Engineer: The target is a muconolactone isomerase domain-containing protein from a Chloroflexota bacterium.

Target sequence: MMLFLVIATPQPARPSDVVVQRRKMWPWAQNILDLGHARSFYGRPGRGMAAVWDVEDNQMLHSYLNQQSEIMPANFQIFPMIDMDVDFVN

Starting minibinder: MKKRKLKILILLKDGTIVPLEAENVDKKDLDKLEKEFEKEATLETIKRILKIYAKIFSKQNPKYAEFFKNLDPEDVKEVFFKIEYEEN

Analyst: None of these binders has been made or tested, so all structures and binding effects are predictions.

Engineer: The first step changes the binder's third strand, F to L at position 80. What does the phenylalanine touch, and what happens?

Analyst: It rests against target I7, Y42, R44 and A50. The modelled interface improves, and L80 is carried forward. Leucine keeps these contacts except I7, while binder K77, E78 and V79 pick up target F79, I7 and P45 respectively. A smaller hydrophobic side chain may let the strand settle closer.

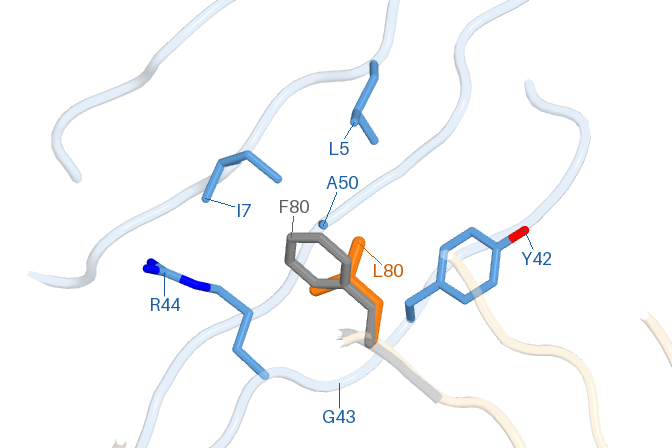
F to L at position 80 near target I7, Y42, R44 and A50, with the old side chain gray, the new one orange and target residues blue. Here and below, any dashes link polar atoms that lie close in one sampled model; the text goes by what most predictions agree on, which may be fewer bonds.

Engineer: Next come T to I at position 16, E to N at 74, E to D at 78 and F to Y at 81.

Analyst: Binder T16 grazes target F88, E74 has no stable partner, E78 touches target I7 and forms a salt bridge with R44, and F81 shares a backbone hydrogen bond with target G43. Against the best design so far, the modelled interface deteriorates. The bridge and bond survive, but D78 loses I7, which binder L80 picks up. Aspartate's shorter reach may matter, though no substitution is isolated.

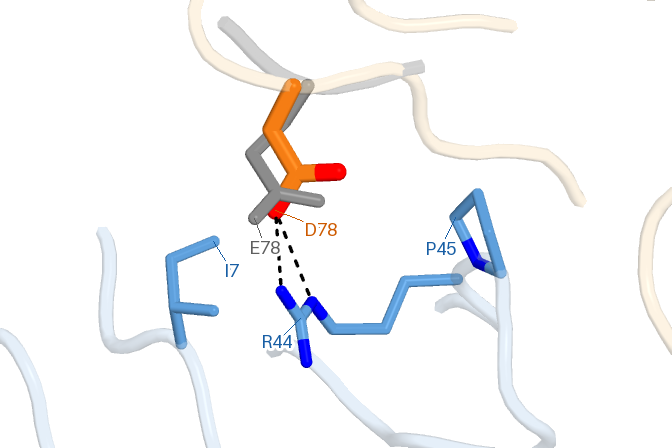
E to D at position 78, with target I7, R44 and P45.

Engineer: What about Y to L at position 64, in the binder's third helix?

Analyst: The tyrosine lies against target V89. The modelled interface holds steady, so Y64 stays. Leucine meets target F88 instead, apparently an even trade of hydrophobic contacts.

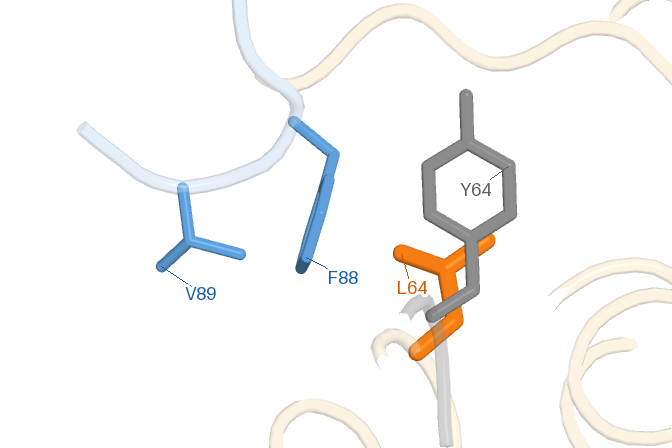
Y to L at position 64, with target F88 and V89.

Engineer: And F to W at position 67, in the same helix?

Analyst: Binder F67 also leans on target V89. Little changes in the modelled interface, and F67 remains. Tryptophan only brushes target F88, so its larger ring seems to add nothing.

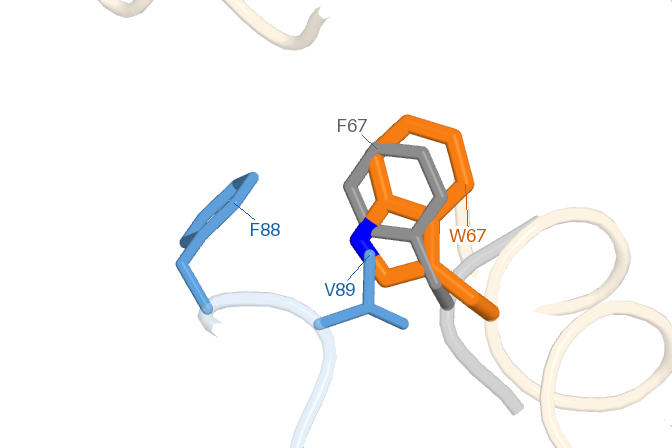
F to W at position 67, with target F88 and V89.

Engineer: How about K to R at position 3 with I to A at 8, on the first strand?

Analyst: Binder K3 has no lasting target contact, and I8 just reaches target Y42. The modelled interface is about the same, and neither substitution is kept. Neither new residue engages the target, suggesting both positions are peripheral.

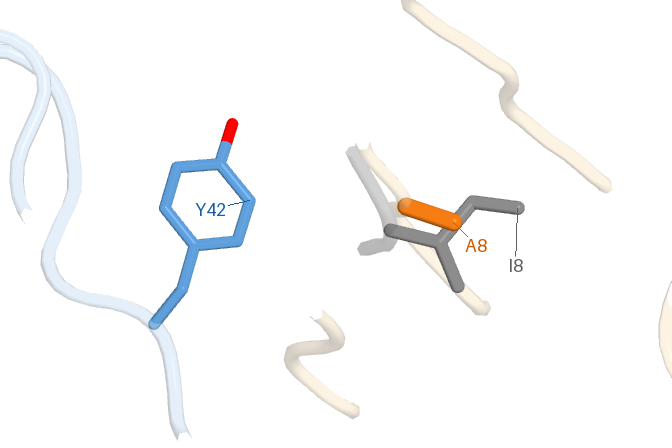
I to A at position 8, with target Y42.

Engineer: Now take K to L at position 39 and K to M at 77.

Analyst: Binder K39, in a loop, hydrogen-bonds backbone to backbone with target G46, and K77 lies against target F79. This pair makes the modelled interface deteriorate and is dropped. Both interactions persist, so the contacts don't explain the result.

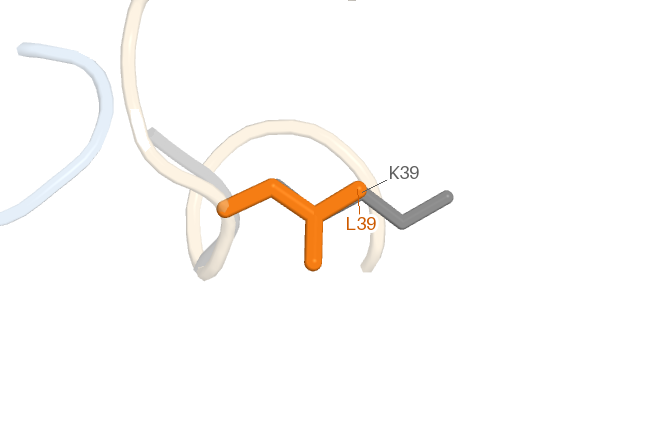
K to L at position 39, with no target residue near enough to be drawn.

Engineer: What follows from L to V at position 9 and A to I at 41?

Analyst: Binder L9, on the first strand, contacts target L5 and Y42, while A41, in a loop, sits against target P45. The modelled interface deteriorates sharply. V9 loses L5, and I41 hardly meets P45. Valine may be too short, isoleucine too bulky, or both.

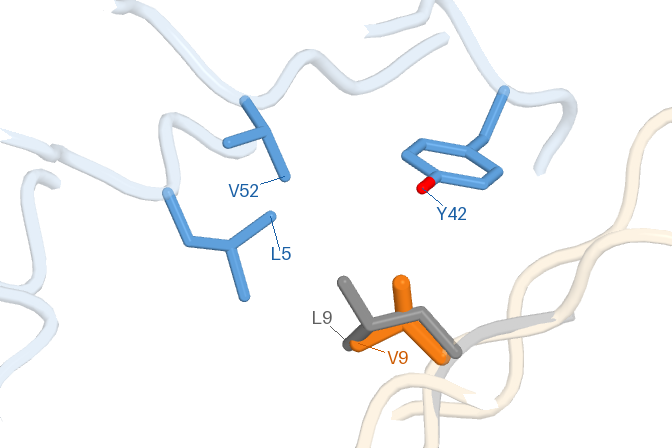
L to V at position 9, with target L5, Y42 and V52.

Engineer: The next step combines K to N at position 7, I to V at 17, A to D at 41 and K to L at 63.

Analyst: Binder K7 skims target Y42, I17 on the second strand touches target L5 and M81, and A41 meets P45. Binder K63 contacts target V89 and N90, hydrogen-bonding to the latter's backbone. There is a large deterioration in the modelled interface. V17 loses M81 and L63 disengages, although D41 gains a salt bridge with target R44. The lost contacts may outweigh that bridge, but the effects cannot be separated.

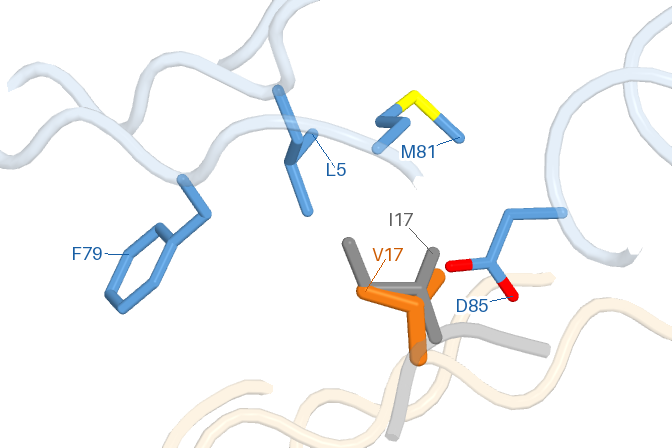
I to V at position 17, with target L5, F79, M81 and D85.

Engineer: What about P to I at position 19 with F to M at 81?

Analyst: Binder P19, on the second strand, touches target V86, and F81 lies against target G43, bonded to its backbone. Here the modelled interface improves, and both substitutions join the best design so far. I19 lightly touches target Y42, M81 and F88, the binder's M81 keeps the backbone bond, and binder I49 now reaches target P45. Isoleucine generally suits a strand better than proline, which may help, but either substitution could be responsible.

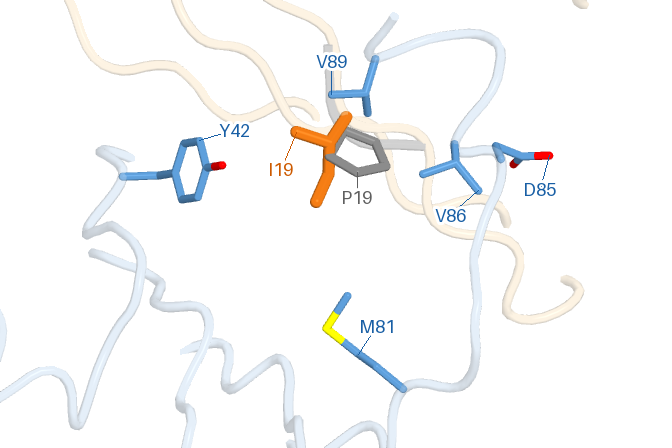
P to I at position 19, with target Y42, M81, V86 and V89.

Engineer: Then come L to E at position 9, E to Y at 38, K to R at 77 and L to A at 80.

Analyst: Binder L9 touches target L5 and Y42, E38 grazes G46, K77 meets F79, and L80 covers Y42, R44 and A50. The modelled interface deteriorates greatly. A80 loses target A50, and E9 puts a charge beside target L5 and Y42. Either could plausibly spoil the hydrophobic packing, though the other substitutions may contribute.

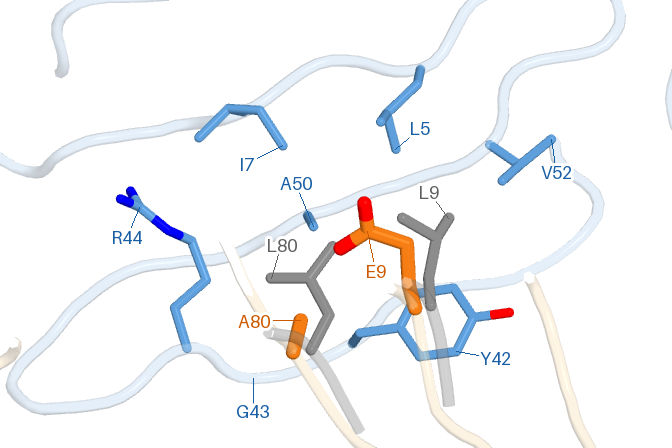
L to A at position 80 and L to E at 9, with target L5, Y42, R44 and A50.

Engineer: What does E to A at position 78 do alone?

Analyst: The glutamate lies along target I7 and pairs with R44. Replacing it makes the modelled interface deteriorate severely. Alanine cannot form the salt bridge and scarcely reaches I7, so both charge and length probably count.

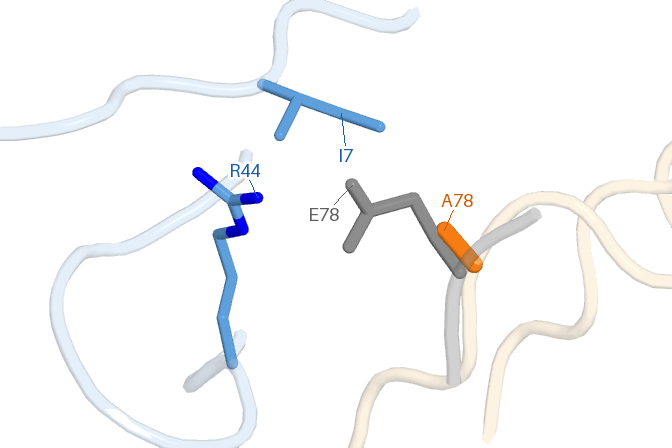
E to A at position 78, with target I7 and R44.

Engineer: And L to E at position 80?

Analyst: The leucine nestles against target Y42, R44 and A50. Again the modelled interface deteriorates steeply. No reliable bound arrangement emerges, so the new contacts are unknown. Despite the nearby arginine, this pocket seems to need a hydrophobic side chain.

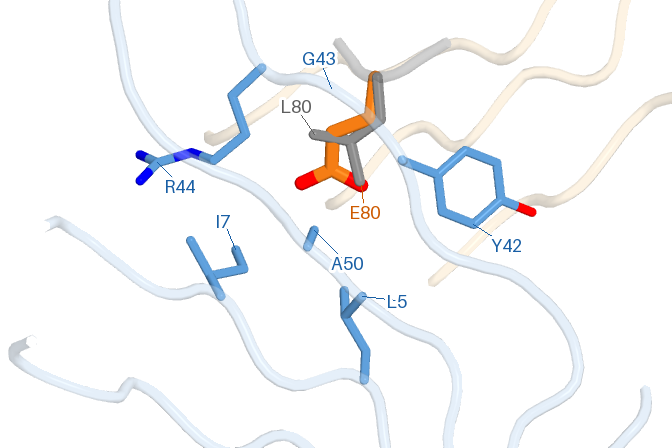
L to E at position 80, with target I7, Y42, R44 and A50.

Engineer: How does Y to L at position 64 fare in the best design so far?

Analyst: Binder Y64 now rests on target F88 and hydrogen-bonds to its backbone. The modelled interface is essentially unchanged, so tyrosine stays. L64 has no consistent contact, and binder F67 loses F88 too, suggesting those interactions contribute little.

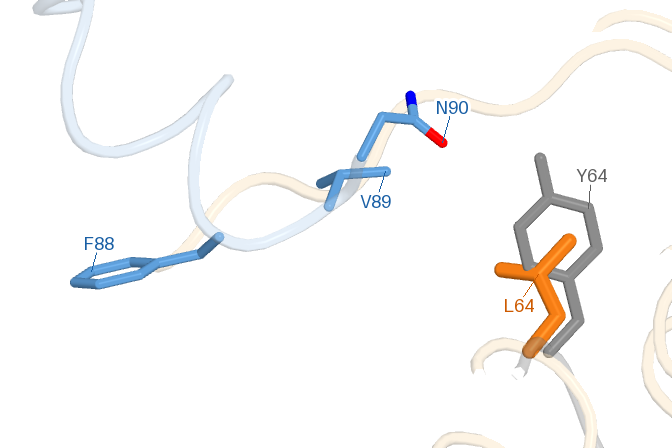
Y to L at position 64, with target F88, V89 and N90.

Engineer: Suppose Y to L at position 64 comes with K to R at 3.

Analyst: Binder Y64 starts with the same hold on target F88, and K3 has no regular partner. The modelled interface stays level, and the pair is left out. This time L64 touches F88, while binder Q60 reaches target N90. Such shifting contacts suggest a loosely held target tail.

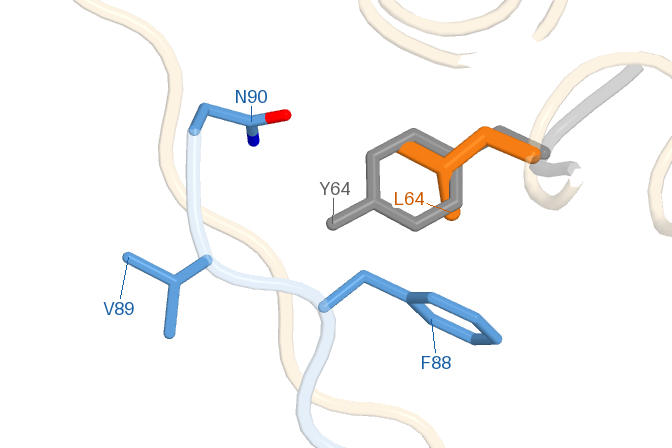
Y to L at position 64, shown beside target F88, V89 and N90.

Engineer: What about F to R at position 67?

Analyst: The phenylalanine sits against target F88. The modelled interface neither improves nor deteriorates appreciably, so F67 is retained. Arginine keeps that contact and adds a salt bridge with target D87, perhaps too exposed to water to help.

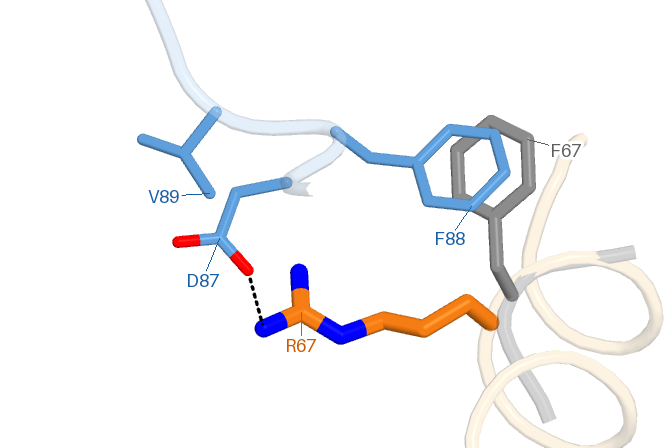
F to R at position 67, with target D87, F88 and V89.

Engineer: Now consider I to K at position 19, L to F at 20, F to W at 37 and L to A at 80.

Analyst: Binder I19 brushes target Y42, M81 and F88, L20 touches F88, and L80 covers Y42, R44 and A50. Binder F37, in the first helix, lies along target G43, R44 and P45 and bonds to the G46 backbone. The modelled interface deteriorates heavily. W37 adds hydrogen bonds to the target backbone at G43 and R44, but A80 retains only Y42, and binder K39 loses its bond to G46. An underfilled pocket and a disturbed loop are plausible causes, though neither is isolated.

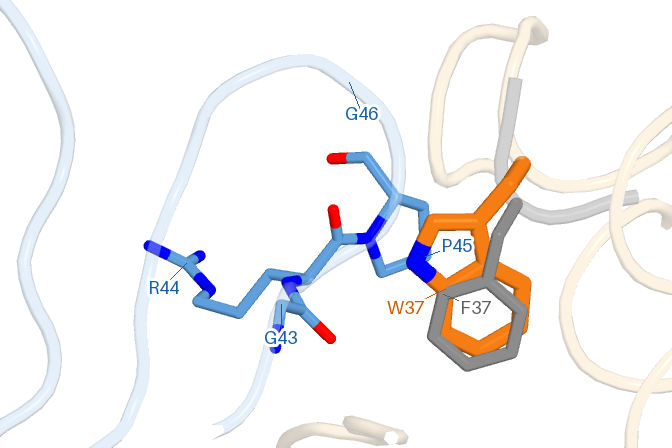
F to W at position 37, with target G43, R44, P45 and G46.

Engineer: What happens with K to Q at position 77?

Analyst: The lysine rests on target F79. No real change appears in the modelled interface, and the substitution is not adopted. Glutamine only skims the target's Q77 and F79, so close packing here seems dispensable.

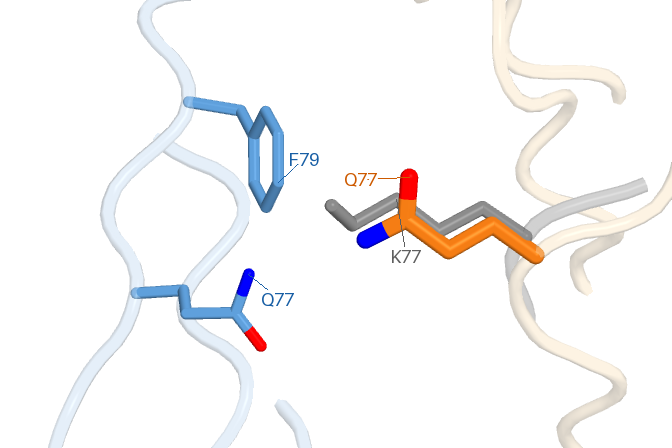
K to Q at binder position 77, with target Q77 and F79.

Engineer: And K to Q at position 77 together with K to I at 2, D to S at 14 and K to E at 39?

Analyst: Binder K77 meets target F79, K2 and D14 have no stable partners, and K39 bonds to the target's G46 backbone. With this combination the modelled interface improves, and all are kept. E39 preserves the bond, I2 and S14 stay unengaged, and the binder's Q77 makes only light contact. The contacts offer no clear explanation, although position 77 changed little alone.

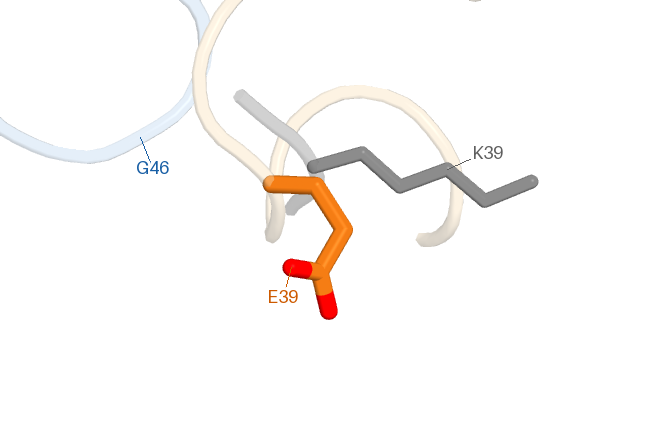
K to E at position 39, with target G46.

Engineer: Which design is best overall?

Analyst: That last one, whose modelled interface is confidently predicted and greatly improved over the start. It carries binder I2, S14, I19, E39, Q77, L80 and M81.

Final sequence: MIKRKLKILILLKSGTIVILEAENVDKKDLDKLEKEFEEEATLETIKRILKIYAKIFSKQNPKYAEFFKNLDPEDVQEVLMKIEYEEN

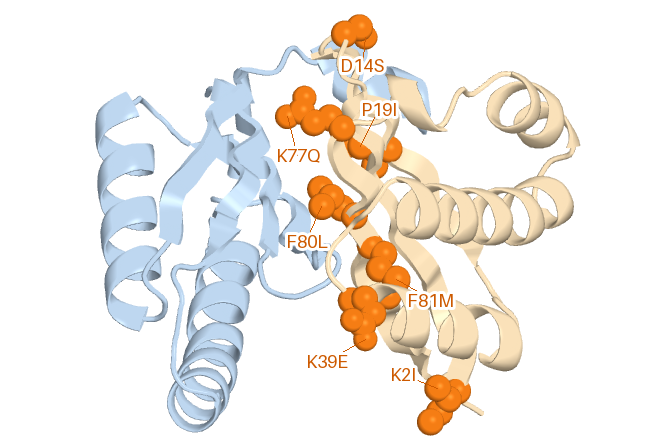
The final complex, with the target pale blue, the binder pale orange and side chains that differ from the start as orange spheres.

Engineer: What does this target want from a binder?

Analyst: The predictions favor leucine at binder position 80, against target Y42, R44 and A50, and glutamate at 78, reaching target I7 and R44. Backbone hydrogen bonds join binder 81 to target G43, and binder 37 and 39 to target G46. Hydrophobic binder L9, L11 and I17 together cover target L5, F79 and M81, while F37, A41 and V79 meet target P45.

The predictions disfavor glutamate at binder position 80 and alanine at 78. On evidence from combined substitutions only, they also argue against alanine at 80, shortening 9 or 17, charging 9 and enlarging 41. The substitutions at binder 64 and 67, facing the target's tail, bring no predicted gain.